# Reading a Nanobody Interface on a HicB-like Antitoxin, Swap by Swap

## The two chains and the site

The target is a bacterial protein with a HicB-like antitoxin domain; in toxin-antitoxin systems of this type, the antitoxin restrains a partner toxin. The binder is a nanobody, a single antibody domain that reaches its target mainly through three loops, CDR1, CDR2 and CDR3.

Target sequence: MRYLIVIEKTDTGYSAYSPDLSGCVATGATEVEVTQNMQEAIAFHLEGLQLEGLEIPQPSVSSAYVEIAA

Starting nanobody sequence: QVQLVESGGGSVQAGGSLRLSCAASGRTDSINAYAWFRQAPGKERENVAVILSSNGRTYYAESVKGRFTISRDNAKNTVYLQMNSLKPEDTAVYYCAAGDSTFYTVGYELFYDYWGQGTQVTVSS

Here is the predicted structure of the unmutated complex.
């Protein structure tokens, strides 16, 4: 099972979130680190949803780049 | 070590507004999230709003969406909760909280190690 993550550069490093998982977020000093932290964040978040008896959002979001003439 | 001090609580009639303040001091450079929680009499403490330090993203409990706004003034090292259209069910002790975790499920208390003493908000009908 794969969730899309979005990585944003910040003043102090990187932040990540998943469009399918509201409130599940991570930070890191590098793209590799924030990706690893986001994997842990998602695992913890899904366990929390299961323990609360809540429905697990299925991965449904995709991303694309669109070229625009300069 | 982070200290949080809330202010701005009080009594107001339903439909009114209040702004809570949370002054943060100490080693705040490691804080990744600030949050407001509240606890009404006889109820468990619940998350109200969260603001992330890294990118300013905000998250709200459904019961307060559209009525409450969390914001942060980096220069004053202060977090605010603007509460509009207040209802009697908003009556609670409001706590400011902060966490230095590298990840969050943003509404979960376990991610927040630093807490203020709380400020009372009372909304009369």
């Amino acid at each position: 099972m794969r969730y899309l993550i979005v990585i944003e550069k910040t003043d102090t490093g990187y932040s990540a979130y998943s469009p399918d998982l509201s409130g599940c977020v991570a930070t890191g000093a590098t793209e590799v680190e924030v990706t690893q932290n986001m994997q842990e964040a998602i695992a913890f978040h899904l366990e929390g949803l299961q323990l609360e008896g809540l429905e697990i959002p299925q991965p449904s979001v995709s991303s694309a780049y669109v070229e625009i003439a300069a | 070590q982070v200290q949080l001090v809330e202010s701005g609580g009080g009594s107001v009639q339903a439909g009114g507004s209040l702004r809570l303040s949370c002054a943060a001091s100490g080693r705040t450079d490691s804080i990744n999230a600030y949050a407001w929680f509240r606890q009404a009499p006889g109820k468990e403490r619940e998350n109200v709003a969260v603001i992330l330090s890294s990118n300013g993203r905000t998250y709200y409990a459904e019961s307060v969406k559209g009525r409450f706004t969390i914001s942060r003034d980096n220069a004053k090292n202060t977090v605010y909760l603007q509460m509009n259209s207040l209802k009697p069910e908003d009556t609670a002790v409001y706590y400011c909280a902060a966490g230095d975790s590298t990840f969050y499920t943003v509404g979960y208390e376990l991610f927040y190690d630093y807490w203020g003493q709380g400020t009372q908000v009372t909304v009369s009908s």

Residues are numbered sequentially along each chain as shown, not by an antibody numbering scheme.

The structures are models, and the effect of each sequence change was inferred from a structure prediction model's score for the interface, not from a measurement. Whether any of these designs binds in reality is unknown.

The modelled site on the target has three parts. One is a strand, C24 to T27, with the loop residues S22 and G23 just before it. The second is a helix that offers N37, E40, A41, F44, H45 and G48, a mix of polar groups and nonpolar surface. The third is a more polar region with E8, S15 and Y17 on strands and T10 and T12 in a loop.

In the starting model, CDR3 of the nanobody lay against the first two parts. The backbones of its T102, Y104 and V106 hydrogen-bonded to the backbones of the target's T27, V25 and G23. Its F103 reached A26 and the helix, and Y108, L110 and F111 gathered around F44. CDR2 covered the polar region: S54 hydrogen-bonded to S15, N55 to E8, and R57 formed a salt bridge with E8.

Each trial below changed the best design so far, called the incumbent. A set of swaps was carried forward only if it produced a new incumbent.

## The strand and the acidic residue E8

Trial 1 was Y104I, in CDR3. Y104 paired with the target's V25 through its backbone and also rested its side chain against V25. Isoleucine is nonpolar too, but it has no aromatic ring and no hydroxyl group.

The swap was predicted to be strongly damaging, and the starting design remained the incumbent. Yet I104 kept both the backbone pairing and the side-chain contact with V25. Small shifts appeared elsewhere: the hydrogen bond to S15 passed from S54 to N55, and Y108 lost touch with G48. These contacts do not explain so large a drop.

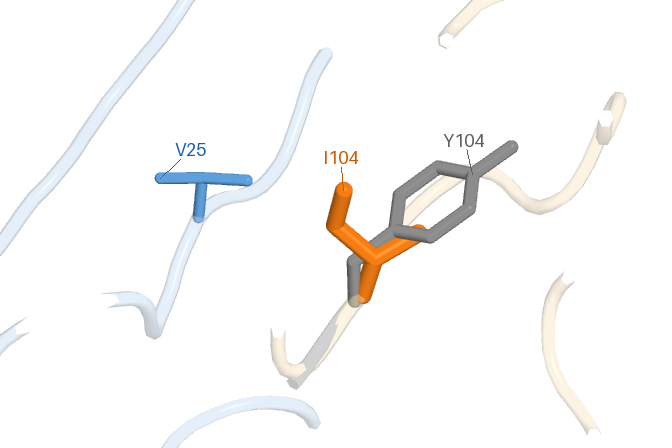
Close-up of Y104I beside the target's V25, with the old side chain in gray, the new one in orange and the target residue in blue. In every panel, a dashed line is a polar contact in that particular model; the text follows the consensus of the predictions, so the two can differ.

Trial 2 was R57S, in CDR2. R57 carried a positive charge to the negatively charged E8 and also lay against Y17. Serine is small and uncharged.

Computed binding went down sharply, and the swap was dropped. S57 made no lasting contact with the target. The likely reason is the lost salt bridge: serine has no charge to offer E8.

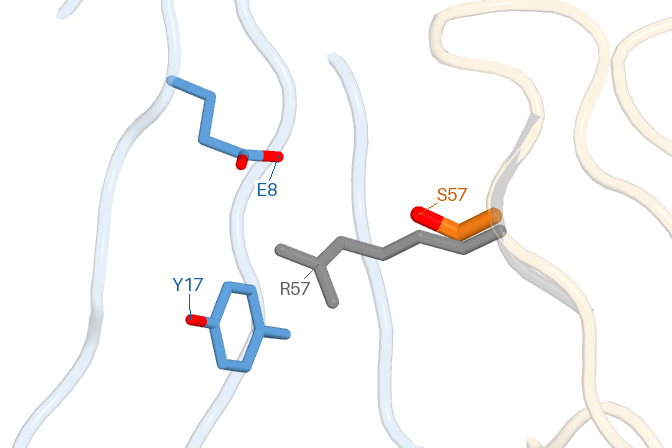
Close-up of R57S with the target's E8 and Y17.

## The helix face

Trial 3 was F103L, in CDR3. The aromatic ring of F103 touched A26 on the strand and E40, A41 and F44 on the helix. Leucine is also nonpolar, but smaller and without a ring.

The variant was far inferior by the score, so F103 stayed. L103 still met E40 and A41 but no longer reached A26 or F44, while N55 gained a hydrogen bond to S15. A plausible reading is that leucine was too small to replace the ring's contacts.

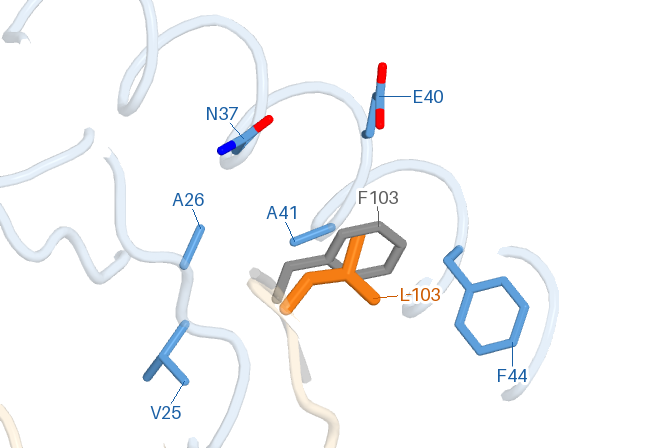
Close-up of F103L with the target's V25, A26, N37, E40, A41 and F44.

## CDR1 beside T27

Trial 4 was N32T, in CDR1. N32 sat at the margin of the interface, with only a marginal contact with T27. Threonine is similar in size and still polar, but it exchanges the amide for a hydroxyl and a methyl group.

This design was predicted to bind better, and it became the incumbent with N32T carried forward. T32 touched T27 as lightly as N32 had. The one listed gain was in CDR2, where Y59 now also met V25. Such modest changes do not clearly account for the improvement.

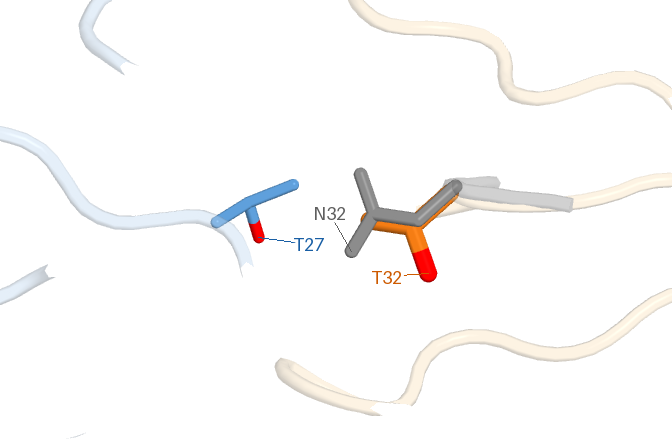
Close-up of N32T near the target's T27.

## CDR2 and CDR3 together

Trial 5 combined Y59V/T105V/L110M. In CDR2, Y59 lay against G23 and V25. In CDR3, T105 hydrogen-bonded to H45 and L110 touched F44. The first swap replaced a large aromatic residue with a small nonpolar one, the second removed a hydroxyl group, and the third exchanged one nonpolar side chain for a more flexible one.

The modelled interaction got stronger, and all three swaps joined N32T in the new incumbent. V59 and M110 kept their predecessors' contacts. V105 gave up the hydrogen bond but now lay against A41, F44 and H45. Elsewhere, L52 reached T27, N55 reached T10, and the framework residue K65 hydrogen-bonded to S22, while the side chain of Y104 left V25. The added nonpolar contact at 105 may have helped, but this trial alone cannot divide the credit among the swaps.

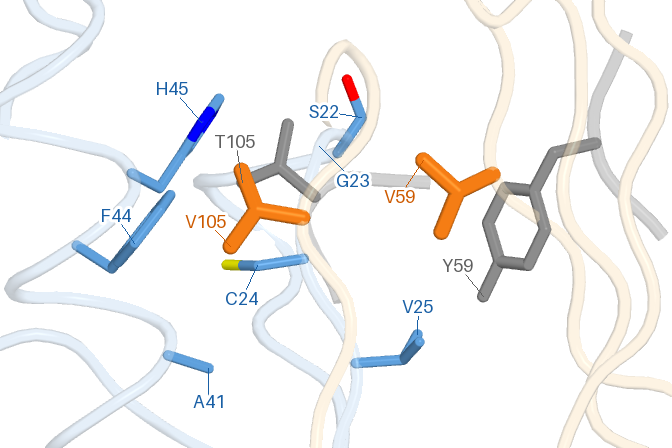
Close-up of T105V and Y59V with the target's S22, G23, C24, V25, A41, F44 and H45.

Trial 6 combined S54T/F103Y/V105T. In the incumbent, S54 hydrogen-bonded to S15 and touched T10, F103 met A26, E40, A41 and F44, and V105 met A41, F44 and H45. All three replacements carried a hydroxyl group; at 103 and 105 it was new.

The combination was predicted to be heavily damaging and was not kept. T54 held on to S15 but lost T10, and Y103 lost F44. T105 kept its earlier contacts and added C24, while T102 gained a backbone hydrogen bond to T27 and Y104 again touched V25. Added polarity near the nonpolar part of the helix may have been costly, though the swaps cannot be separated here.

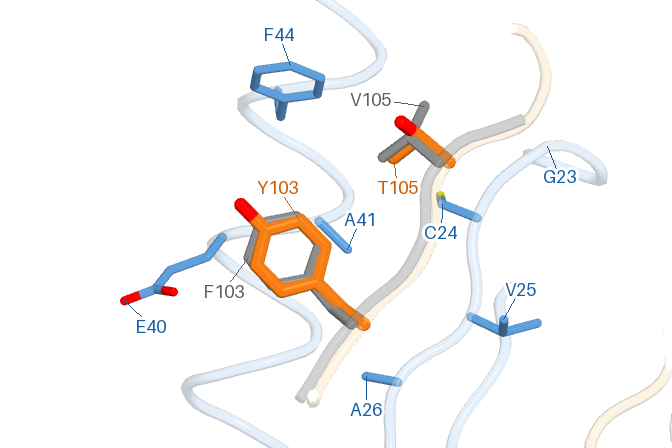
Close-up of F103Y and V105T with the target's G23, C24, V25, A26, E40, A41 and F44.

Trial 7 combined R57N/F103I/V105D. R57 held its salt bridge with E8 and lay against Y17 and V25; F103 and V105 covered the helix as before. The swaps removed a positive charge, removed a ring and introduced a negative charge.

By the score this was much the inferior design, and the incumbent stood. N57 still hydrogen-bonded to E8, but without a charge. I103 met N37, E40 and A41, losing A26 and F44. D105 hydrogen-bonded to H45 and touched F44, but lost A41. V59 came away from G23 and V25, and L52 from T27, while Y104 touched V25. Loss of the charge pairing with E8 probably contributed, in a share that cannot be set.

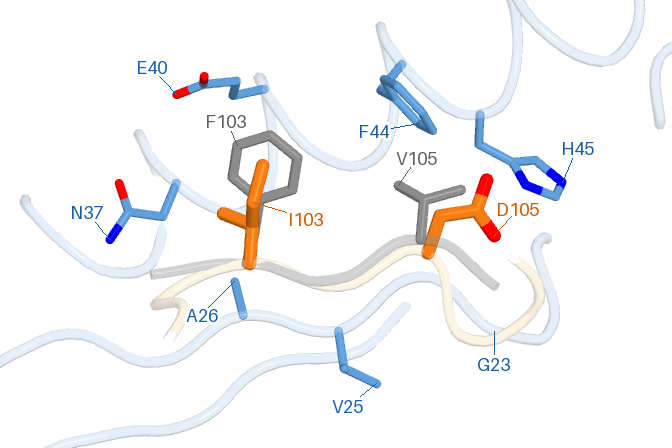
Close-up of F103I and V105D with the target's G23, V25, A26, N37, E40, F44 and H45.

Trial 8 combined S54K/F103P/Y108L. S54 served S15 and T10, F103 spanned the strand and helix, and Y108 touched F44. The replacements were a long, positively charged side chain, a compact and rigid residue, and a nonpolar residue without a ring.

Predicted binding fell steeply, and none of the swaps was carried forward. The model no longer placed the nanobody reliably, so no new contacts can be described. Losing the aromatic side chains at both 103 and 108 may have weakened the hold on the helix, but the trial cannot show which swap mattered most.

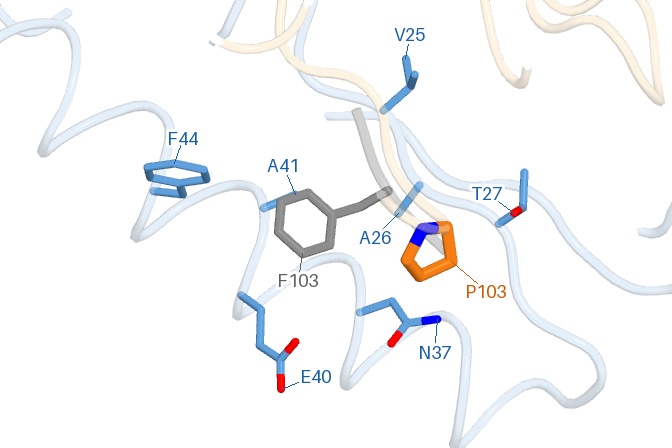
Close-up of F103P with the target's V25, A26, T27, N37, E40, A41 and F44.

## Position 105 beside the helix

Trial 9 was V105T alone. V105 lay against A41, F44 and H45. Threonine is close to valine in size but has a hydroxyl group where valine has a methyl.

That one exchange was predicted to be severely damaging, so V105 stayed. T105 kept H45 and picked up C24, but lost A41 and F44. Since the two side chains are so alike in size, the added polarity is the likelier cause. The result also indicates that valine at 105 mattered to the incumbent's predicted advantage.

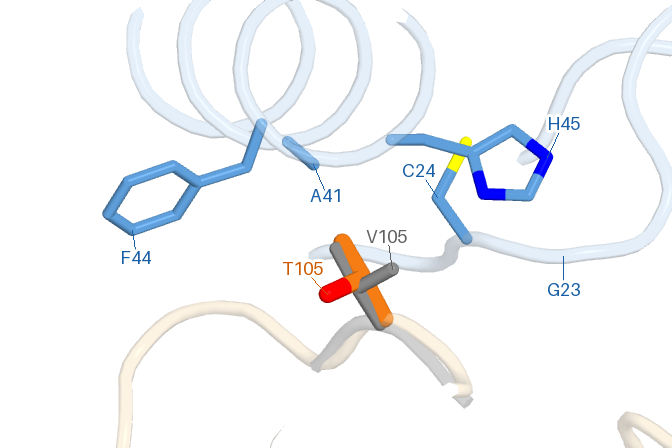
Close-up of V105T with the target's G23, C24, A41, F44 and H45.

## Across the two loops

Trial 10 combined R57Y/Y104L/Y108V. R57 paired with E8 and touched Y17 and V25, Y104 paired with V25 through its backbone, and Y108 touched F44. The swaps took away one positive charge and two aromatic rings.

The variant scored far below the incumbent, which was retained. Its binding arrangement was too uncertain for any contacts to be read. The missing charge opposite E8 is a reasonable suspect, but the other two swaps may have contributed as well.

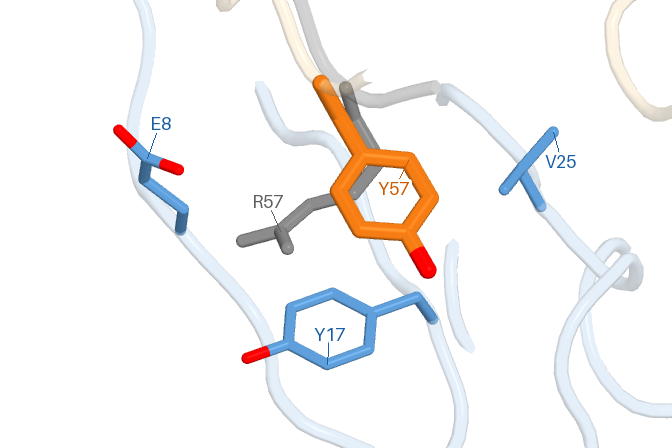
Close-up of R57Y with the target's E8, Y17 and V25.

Trial 11 combined N55R/V59Y/T102D. N55 hydrogen-bonded to E8 and touched T10, V59 lay against G23 and V25, and T102 paired with T27 through its backbone while touching N37. The swaps brought in a positive charge, a larger aromatic residue and a negative charge.

The design was predicted to bind worse, by a plain rather than a large margin, and was set aside. Y59 and D102 kept the contacts of the residues they replaced. R55 lost both E8 and T10 and only grazed D11. L52 lost T27 and K65 lost S22, while Y104 gained V25. The contacts lost at 55 may explain part of the decline, although the three swaps were not tested apart.

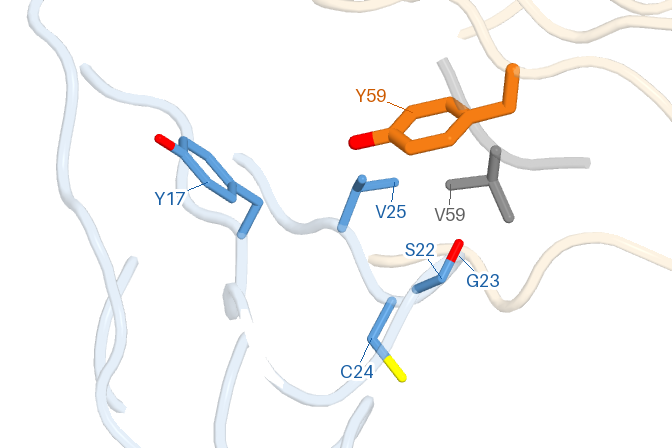
Close-up of V59Y with the target's Y17, S22, G23, C24 and V25.

Trial 12 combined L52I/T102I/Y108Q. L52 lay against V25 and T27, T102 paired with T27 and touched N37, and Y108 touched F44. The first swap changed only the shape of a nonpolar side chain, the second replaced a polar residue with a nonpolar one, and the third replaced an aromatic residue with a polar amide.

This set was predicted to be strongly damaging, and the incumbent was unchanged. Again the model gave no dependable placement, so there are no contacts from which to choose a cause.

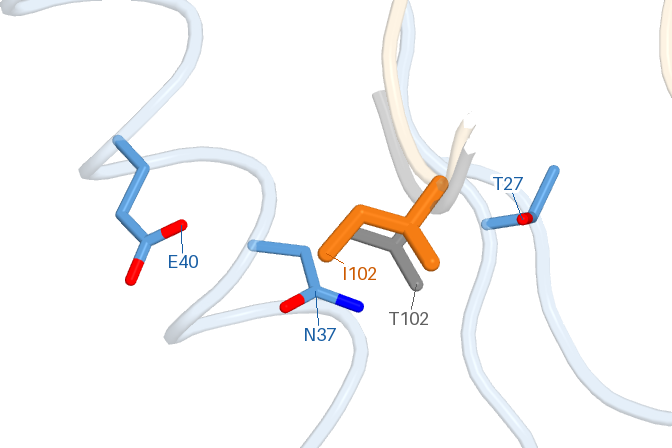
Close-up of T102I with the target's T27, N37 and E40.

## CDR2 on the polar loop and the strand

Trial 13 was S54D. S54 hydrogen-bonded to S15 and touched T10. Aspartate is also small and polar, but it is negatively charged.

The swap was predicted to be tolerated, with a score about level with the incumbent's, so S54 was kept. D54 traded the hydrogen bond to S15 for one to T10 and still touched T10. V105 lost A41 in this model, without a clear predicted cost. One polar partner probably made up for the other.

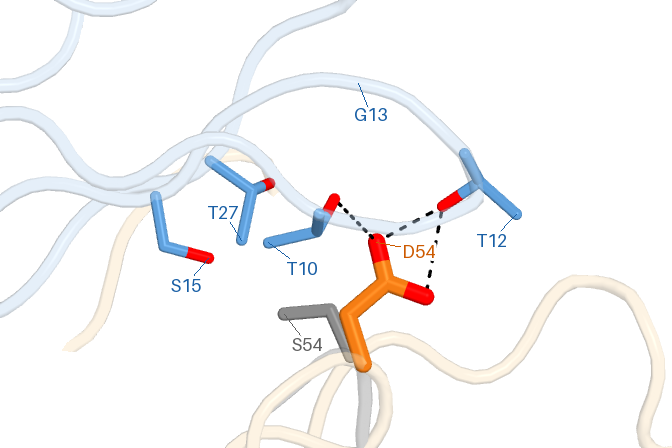
Close-up of S54D with the target's T10, T12, G13, S15 and T27.

Trial 14 was L52I alone. L52 lay against V25 and T27. Leucine and isoleucine contain the same atoms, but isoleucine branches closer to the backbone.

Computed binding went down plainly, though not drastically, and L52 remained. I52 kept V25 but lost T27. With size and polarity so well matched, side-chain shape is the likely difference.

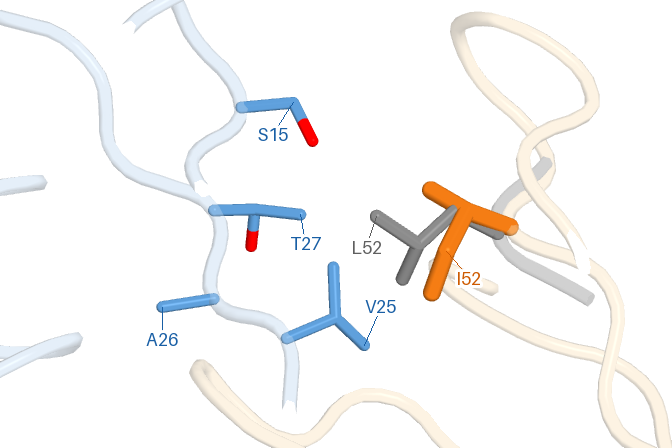
Close-up of L52I with the target's S15, V25, A26 and T27.

## CDR3 beside G23

Trial 15 was V106L. V106 paired with G23 through its backbone and touched it with its side chain. Leucine is nonpolar as well, only larger.

The score barely distinguished the two designs, and the incumbent kept V106. L106 preserved both interactions with G23, which probably explains the tolerance. K65 lost its hydrogen bond to S22, with no clear predicted penalty.

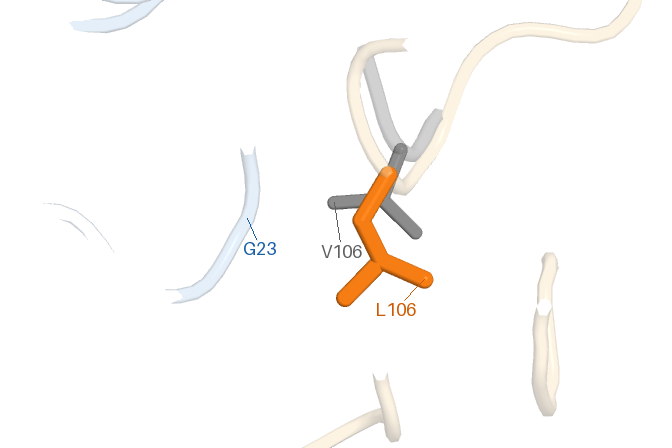
Close-up of V106L beside the target's G23.

## The helix face in the newer background

Trial 16 was F103L, now tested alongside the swaps carried forward since trial 3. F103 still touched A26, E40, A41 and F44.

Leucine was again far inferior by the score and was not adopted. L103 kept A26 this time, along with E40 and A41, but lost F44. The side chain of Y108 gained a hydrogen bond to the backbone of F44, while T102 lost N37 and F111 lost F44. Leucine's smaller, ringless side chain remains the simplest explanation.

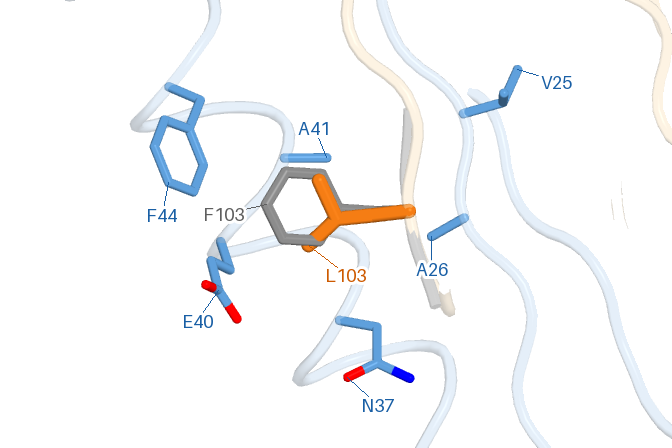
Close-up of F103L in the newer background, with the target's V25, A26, N37, E40, A41 and F44.

Trial 17 was F103H. Histidine keeps an aromatic ring, but a smaller and more polar one than that of F103.

The modelled interaction became much weaker, and F103 held its place. H103 met A26 and A41 but lost E40 and F44, while Y104 touched V25. The ring's polarity and smaller size probably suited this largely nonpolar contact poorly.

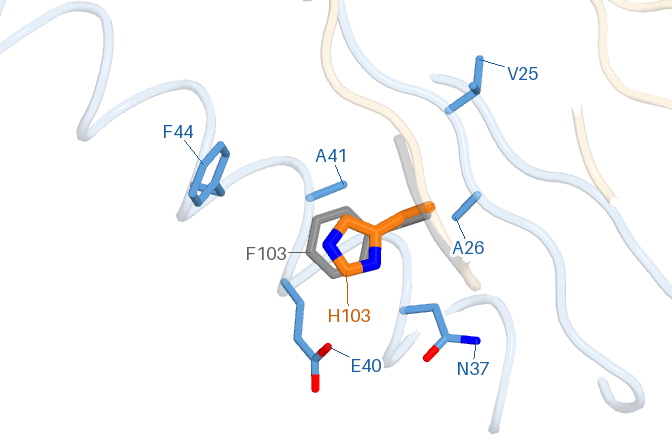
Close-up of F103H with the target's V25, A26, N37, E40, A41 and F44.

Trial 18 was F103M. Methionine is long, flexible and nonpolar, so it can extend about as far as phenylalanine, but it has no ring.

It too was predicted to be highly damaging, and the incumbent stayed as it was. M103 touched every target residue that F103 had. V105 added C24 and the side chain of Y108 hydrogen-bonded to the backbone of F44, while F111 lost F44. The contacts do not account for the size of the drop; the missing aromatic ring is one possible reason.

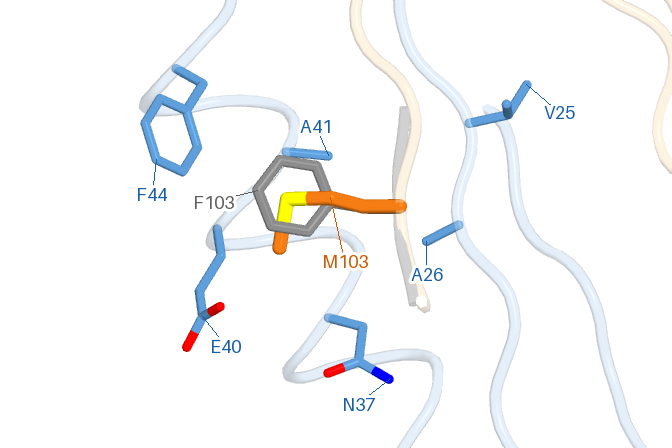
Close-up of F103M with the target's V25, A26, N37, E40, A41 and F44.

The overall best design was therefore the incumbent set in trial 5, which carries N32T/Y59V/T105V/L110M. It was predicted to be far superior to the starting nanobody.

Final nanobody sequence: QVQLVESGGGSVQAGGSLRLSCAASGRTDSITAYAWFRQAPGKERENVAVILSSNGRTVYAESVKGRFTISRDNAKNTVYLQMNSLKPEDTAVYYCAAGDSTFYVVGYEMFYDYWGQGTQVTVSS

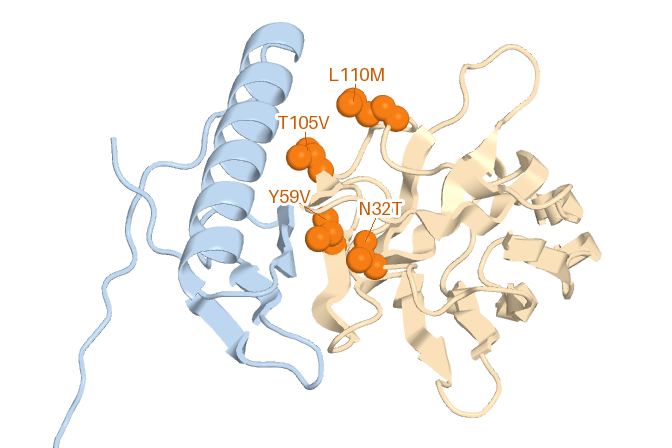
The whole final complex, with the target in pale blue, the nanobody in pale orange and the side chains that differ from the start as orange spheres.

## What this target wants from a binder

The predictions favor a phenylalanine at binder position 103, against A26, E40, A41 and F44 of the target. Leucine, histidine and methionine each failed there alone by a large margin, and tyrosine, isoleucine and proline appeared only in combinations that also fell far. Merely touching the same residues was not enough.

Next to it, position 105 favors a small nonpolar side chain. Valine was far better than threonine in the direct comparison, and aspartate appeared only in a losing combination.

Position 57 favors a positive charge facing E8. Serine alone was strongly damaging, and neither asparagine nor tyrosine rescued the combinations that contained it. Position 55 may favor asparagine, but the evidence is one mixed trial.

Along the strand, the backbone pairing of 102, 104 and 106 with T27, V25 and G23 recurs in the final model. Pairing alone does not secure a good score, since Y104I kept it and still fell far. Tyrosine is the safer choice at 104, while 106 accepts valine or leucine. At 52, leucine is favored over isoleucine, and at 54, serine and aspartate look interchangeable.

Other lessons are less certain. Threonine at 32 helped on its own, for reasons the contacts do not show. Valine at 59 and methionine at 110 arrived in a winning combination, so their separate worth is unknown. Changes at 102 and 108 were tried only in losing combinations, which makes keeping threonine and tyrosine there a cautious choice, not a proven need.

Above all, the predictions advise against removing the ring at 103, adding polarity at 105 or giving up the positive charge at 57.